Interviewer: The target is fungal small nuclear ribonucleoprotein G: MAPAQPELKKYLDKRLFVQLNGSRKVIGVLRGYDVFLNIVLDDAVEEKDGGEKVKLGMVTIRGNSVVMMEALERIGGDERGGQRG

The starting design is a 92-residue minibinder: SELIELEIIIPAKDEFILPIPDKKGRLKQLRVIIGEDGFSENDLKNILKLARRNFPWLSFDTLSYSEKDGVQEAVFEIDGKNYKARVRIRKQ

This is the structural model for those sequences.
Amino acid sequence: MAPAQPELKKYLDKRLFVQLNGSRKVIGVLRGYDVFLNIVLDDAVEEKDGGEKVKLGMVTIRGNSVVMMEALERIGGDERGGQRG
Amino acid sequence: SELIELEIIIPAKDEFILPIPDKKGRLKQLRVIIGEDGFSENDLKNILKLARRNFPWLSFDTLSYSEKDGVQEAVFEIDGKNYKARVRIRKQ
């Protein structure tokens, strides 16, 4: 599958929810990404299975481990699809 | 002024932590989540290159990388010669 690089650019400096393999969940601010969908999160927090939250600080996540990502902040400029059709 | 060596032996297959000095010399932690498959040398290089963009004043010099019998090992010099980290991960 080809990397989805253009979509991540709009999420730079935005808080993301990231679901990883093995049921791990991490929330942090996107600071970088590459063509392999590796990402860097800042101020990251992991939510454990019992609801415990563990501060991770800065974390780099291998793209292969990511199941799903969701922005937790509005991405205003990129929601103008009606303007372009 | 003396070389500080840290050895990080990670029995868990999905992450490791590197000590990263900030501009003021305080040690911050860079957590690297690699997943269950382990990493190749090229994966590691790409991941660290990306992470390093947040620490442009630092050098990361890989001194060695090996993969043998399901164990991956990498040794880094970080911030010139101030820190040396050894990471070992068992590959599936």

Where do they meet?

Designer: The binder's third strand pairs with the target backbone at M58, T60 and R62, while its first helix lies across the target surface around Y33, F36 and V40. Every structure here, and every gain, loss or tie, is computed rather than measured.

Interviewer: Do A51H and N54V together undermine what the starting design does well?

Designer: No, they build on it, with a large predicted gain. Both sit in the binder's first helix. Histidine keeps alanine's contact with target T60 and adds a hydrogen bond, while position 54 trades target M58 for target R31 and V40. Either could contribute, and this mutant becomes the running best.

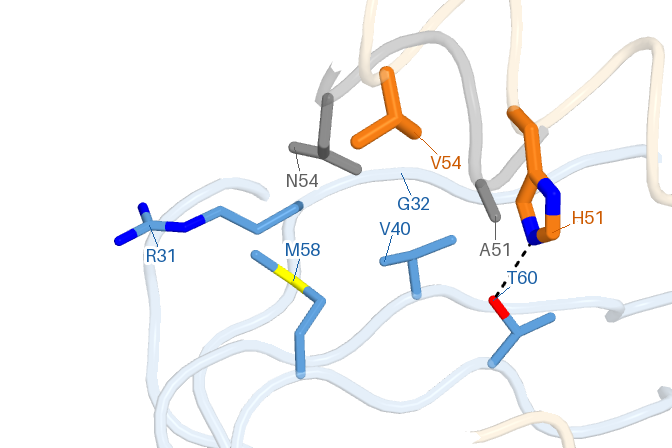
A51H and N54V near target R31, V40, M58 and T60, with old side chains gray, new ones orange and target residues blue. The close-ups each come from a single predicted structure, whose polar contacts are dashed; only those that persist from model to model count as bonds in the text.

Interviewer: Would L30S with I47A count as affinity-maturing?

Designer: No, predicted affinity erodes sharply. On the pairing strand, serine keeps target M58 but loses V59; in the helix, alanine gives up light contact with target N38 and T60. Other contacts go too, including binder G38's hydrogen bond to target R62. Shrinking two hydrophobic side chains may loosen the whole fit.

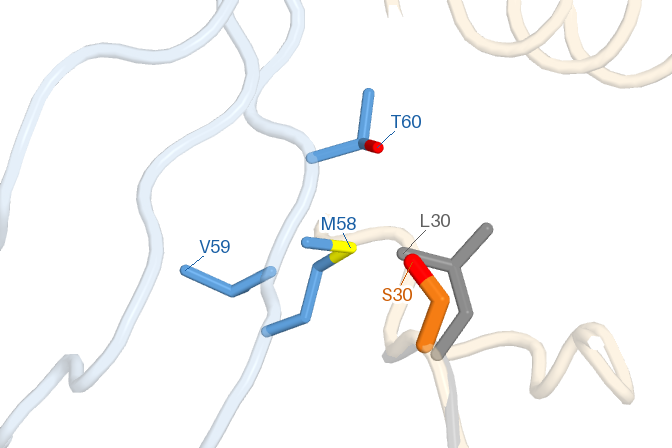
L30S beside target M58, V59 and T60.

Interviewer: Would L50Y be preferred over the running best?

Designer: No, the running best is predicted to bind far better. Its helix residue L50 nestles among target G32, Y33, N38, I39 and V40. The tyrosine mutant cannot be placed reliably, so crowding by the larger ring is only an inference.

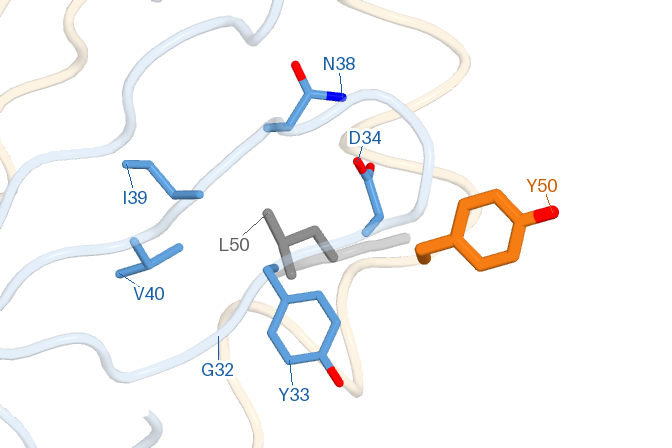
L50Y overlaid on the earlier design's pose, with target G32, Y33, D34, N38, I39 and V40.

Interviewer: Does G35T with V54Q leave binding unchanged?

Designer: No, predicted binding drops steeply. Beforehand, binder loop residue G35 grazes target S65, and V54 rests against target R31 and V40. The mutant has no dependable bound arrangement, and I cannot separate the two replacements' effects.

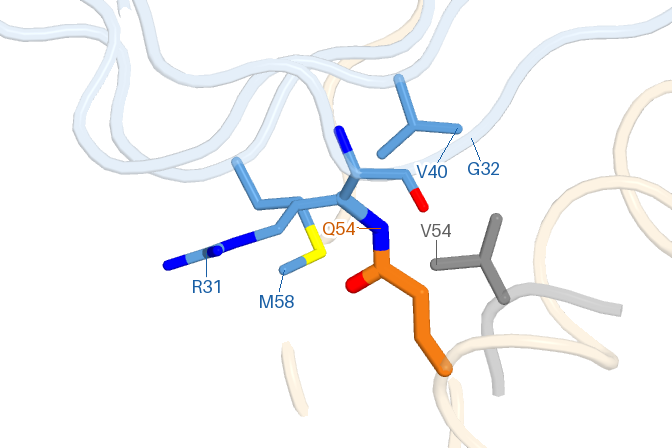
V54Q near target R31, G32, V40 and M58.

Interviewer: Do E15D and R31F undermine the running best?

Designer: Yes, modelled binding weakens. Binder position 31 keeps its strand pairing and its contacts with target L56 and V59. On the second strand, the shorter aspartate retains the salt bridge to target R24 but sits near target E46. Repulsion between those acids is plausible, though R31F may also cost something.

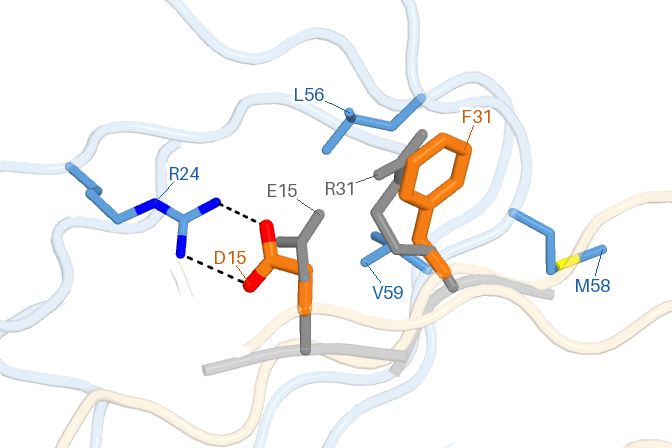
E15D and R31F with target R24, L56, M58 and V59.

Interviewer: Does T62L mature affinity?

Designer: Yes, predicted affinity rises, and T62L joins the running best. Neither threonine nor leucine at this position on the binder's fourth strand makes lasting contact with the target, so the contacts don't explain the gain.

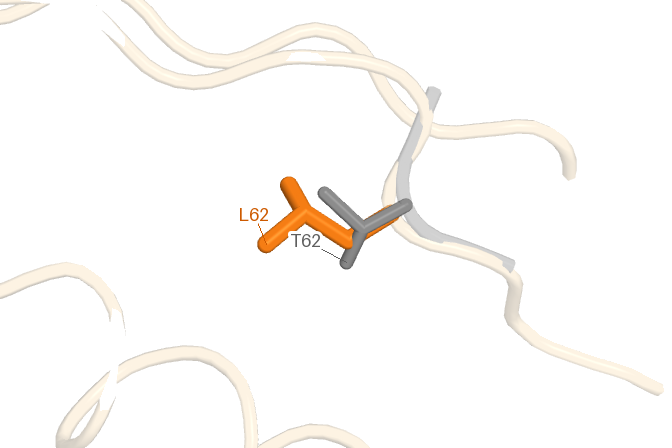
T62L, with no target residue close enough to draw.

Interviewer: Would I47E be preferred for engaging the target?

Designer: No, the running best is expected to bind better. There, binder I47 now leans on target R62, whereas glutamate only brushes target N38 and R62. An acid near arginine sounds attractive, but no salt bridge appears, and nonpolar packing seems more useful here.

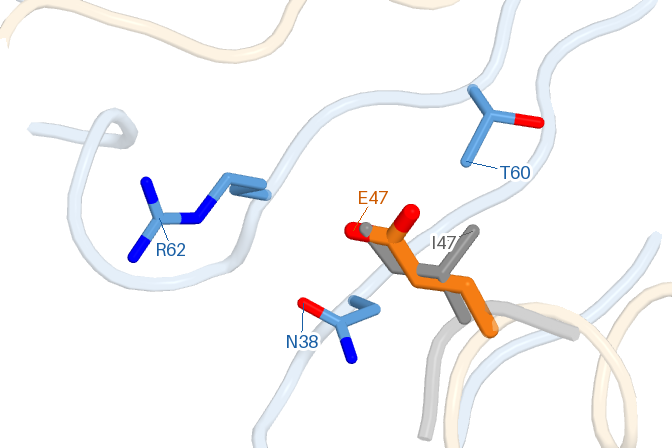
I47E beside target N38, T60 and R62.

Interviewer: Do S1P and Q92N leave binding unchanged?

Designer: Yes, predicted binding is about the same. These are the binder's two ends, which hold no steady contact with the target before or after. Neither replacement is kept.

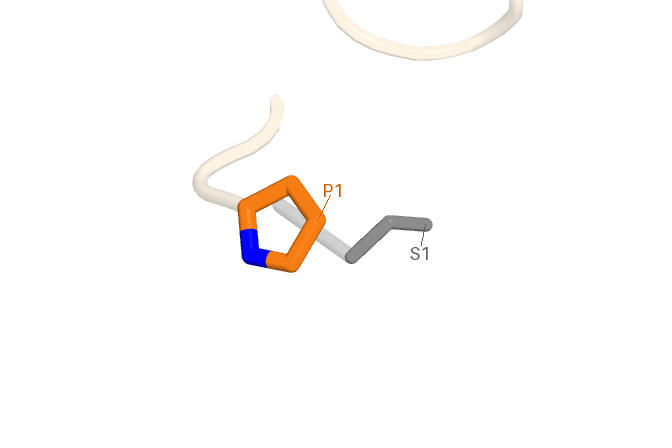
S1P, with no target residue within drawing range.

Interviewer: Does returning to alanine with H51A undermine the running best?

Designer: Yes, predicted binding falls. The hydrogen bond and packing with target T60 both disappear, although binder G35 gains a backbone hydrogen bond to target S65. This isolates H51 as useful, probably because it can reach and pair with the threonine.

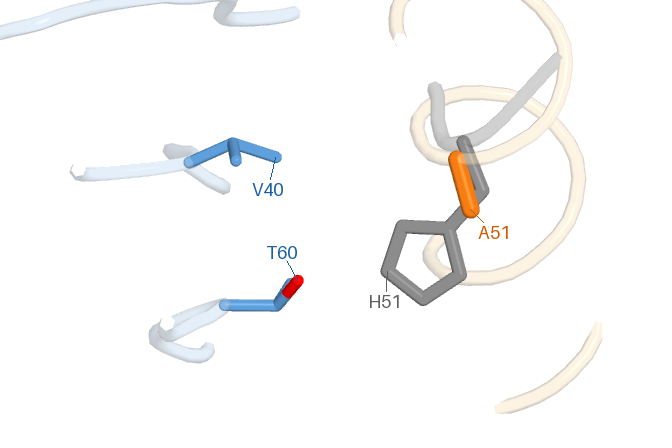
H51A near target V40 and T60.

Interviewer: Would R31V with I47A be considered affinity-maturing?

Designer: No, computed affinity erodes badly. Valine preserves the strand contacts of binder R31, but alanine loses target R62, and binder I34 loses its backbone hydrogen bond to that arginine. Binder E15 also approaches the like-charged target E46. Both mutants containing I47A fare poorly, which casts suspicion on it without isolating it.

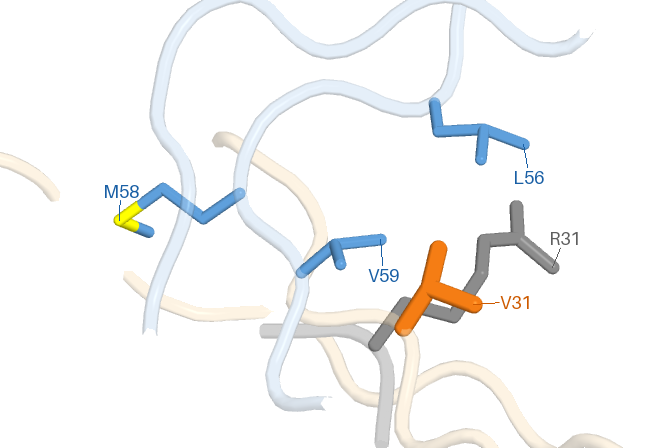
R31V against target L56, M58 and V59.

Interviewer: Would V54S be preferred over the running best?

Designer: No, neither is predicted to bind better, so valine stays. Serine merely skims target G32 and V40, where valine sits against target R31 and V40. That packing appears dispensable.

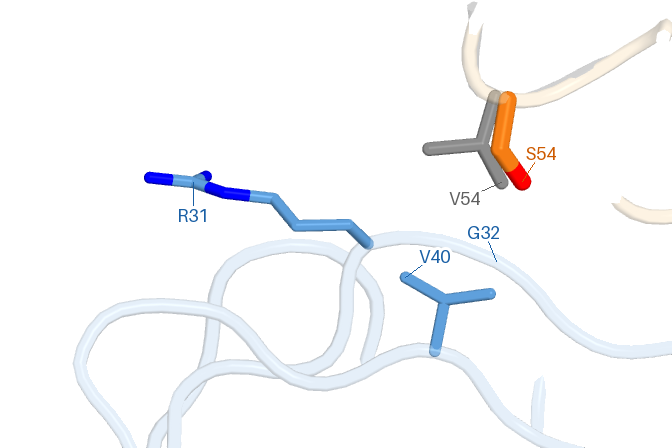
V54S beside target R31, G32 and V40.

Interviewer: Does V32I leave binding unchanged?

Designer: Yes, essentially, in the prediction. Valine on the pairing strand rests on target T60, while the larger isoleucine makes only glancing contact. The extra carbon brings no apparent benefit, and V32 remains.

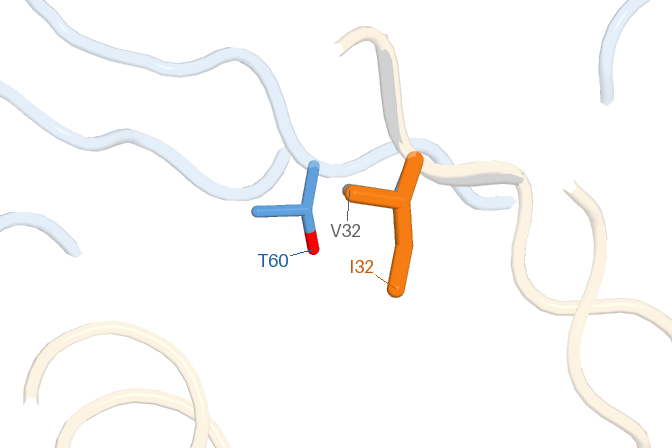
V32I next to target T60.

Interviewer: Do F39L and L50S undermine what the running best does well?

Designer: Yes, the predicted loss is large. Binder loop position 39 makes fuller contact with target R62, but serine at 50 exchanges leucine's entire patch for target D34. Binder R53 also loses its hydrogen bond to the backbone of target Y33. Losing leucine is the likelier cause, though the replacements come together.

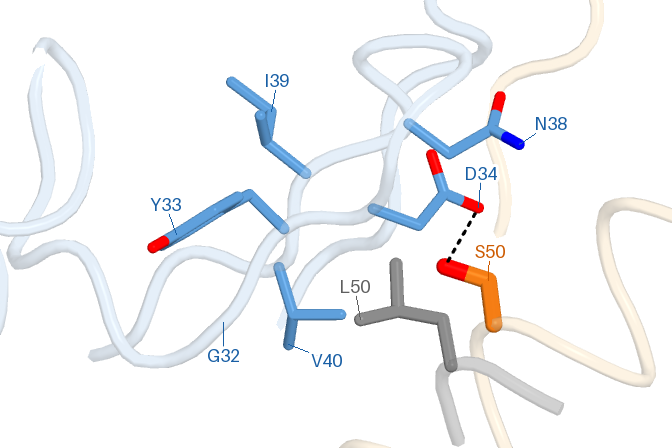
L50S with target G32, Y33, D34, N38, I39 and V40.

Interviewer: Is Q29F an affinity-maturing replacement?

Designer: No, predicted affinity stays flat, and it is not kept. At this position on the binder's third strand, both side chains only graze target M58, so the ring seems to find little to cover.

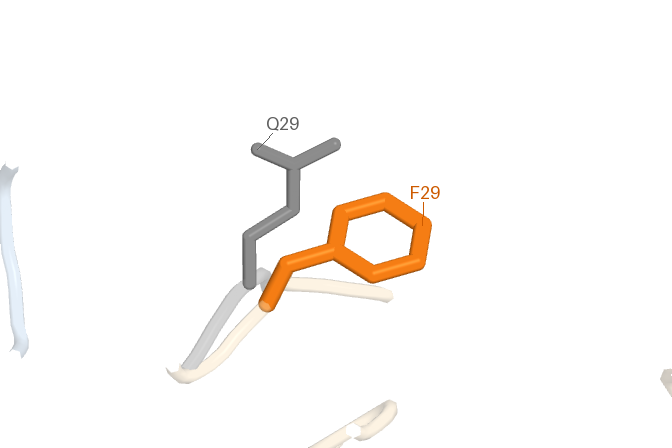
Q29F, with no target residue near enough to be drawn.

Interviewer: Would the mutant with E15L and I34V be preferred?

Designer: No, the running best is predicted to bind much better. Leucine removes the salt bridge to target R24. In the binder's loop, valine retains isoleucine's packing and backbone hydrogen bond with target R62, and binder R31 gains a hydrogen bond to the backbone of target L56. The bridge is the visible loss, but that doesn't establish it as the cause.

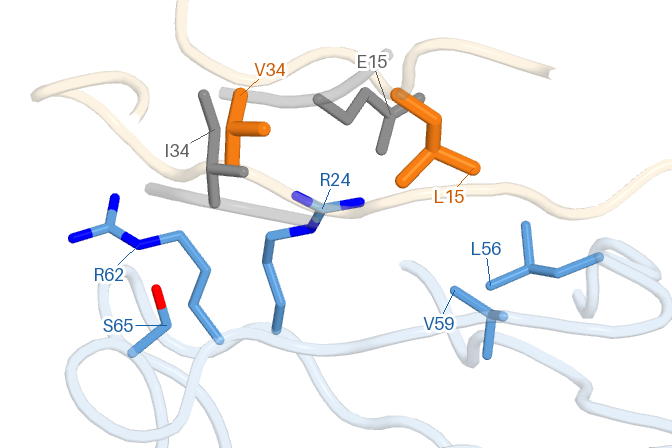
E15L and I34V with target R24, L56, V59, R62 and S65.

Interviewer: Does D79K leave binding unchanged?

Designer: No, predicted binding goes up, and this mutant becomes the running best. The replacement reverses a charge on the binder's fifth strand. Neither residue steadily touches the target, so the contacts leave the improvement unexplained.

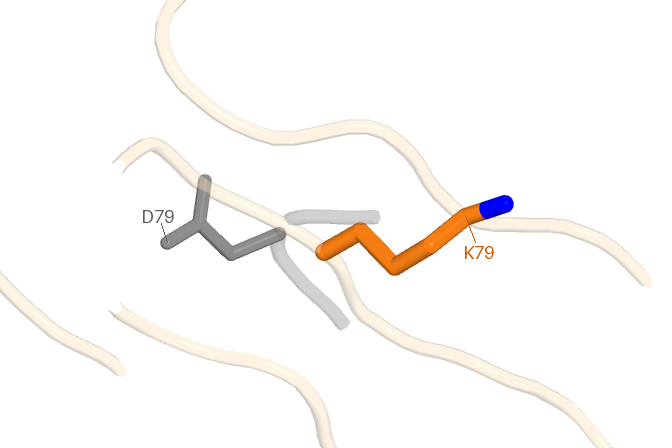
D79K, with no target residue close enough to show.

Interviewer: Does E15S undermine the running best?

Designer: No, it keeps pace in predicted binding, though it is not carried forward. Serine gives up the salt bridge to target R24, so that bridge looks optional. The earlier drop with E15L and I34V may instead reflect the leucine itself, the valine, or their combination.

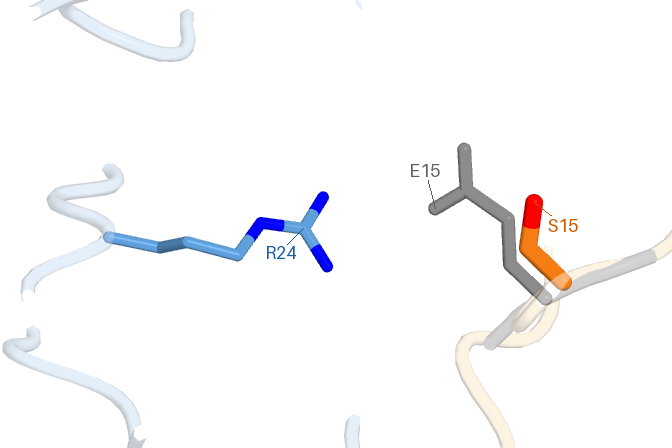
E15S near target R24.

Interviewer: Would F55I count as affinity-maturing?

Designer: No, modelled affinity stays level, and F55 is retained. Either hydrophobic side chain in this binder loop lies against target M58. Binder L30 loses its contact with target V59 at no evident cost.

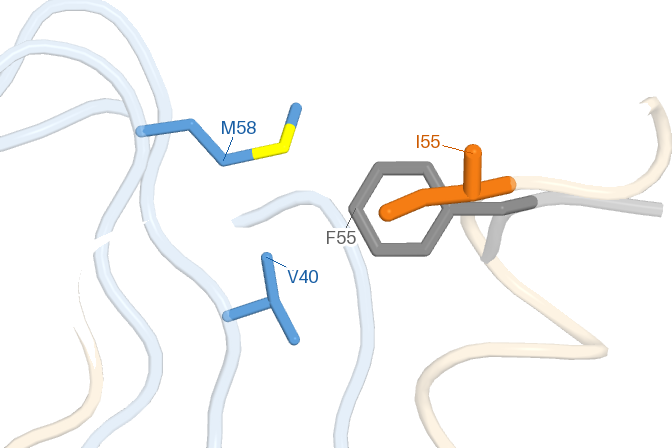
F55I beside target V40 and M58.

Interviewer: Which design comes out best overall?

Designer: The one carrying A51H, N54V, T62L and D79K, which is predicted to bind far better than the start and has a confidently modelled interface. Its sequence is: SELIELEIIIPAKDEFILPIPDKKGRLKQLRVIIGEDGFSENDLKNILKLHRRVFPWLSFDLLSYSEKDGVQEAVFEIKGKNYKARVRIRKQ

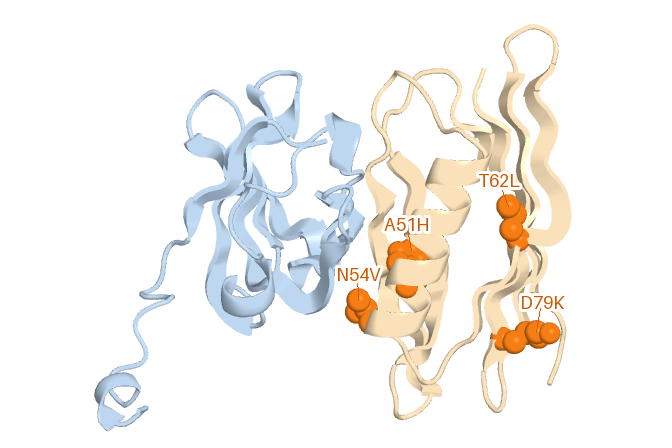
The final complex, with the target pale blue, the binder pale orange and the side chains of A51H, N54V, T62L and D79K as orange spheres.

Interviewer: What does this target want from a binder?

Designer: The predictions favor a paired strand backed by a closely fitting helix. Binder R31 and I33 supply backbone hydrogen bonds to target M58, T60 and R62, while hydrophobic binder residues L30, V32 and I33 cover that target strand. In the helix, they favor leucine at 50 for the patch around target Y33 and V40, histidine at 51 to hydrogen-bond with target T60, and nonpolar isoleucine at 47. Binder D43 offers a complementary charge to target R62, though no mutant probes it. Away from the interface, binder L62 and K79 are favored for unclear reasons.

There is some latitude: the binder tolerates serine at 15 or 54, phenylalanine at 29, and isoleucine at 32 or 55. The predictions argue against tyrosine at 50, glutamate at 47 and alanine at 51. Less certainly, because the evidence comes from paired replacements, they also discourage shrinking the hydrophobic side chains at binder positions 30, 34, 47 and 50.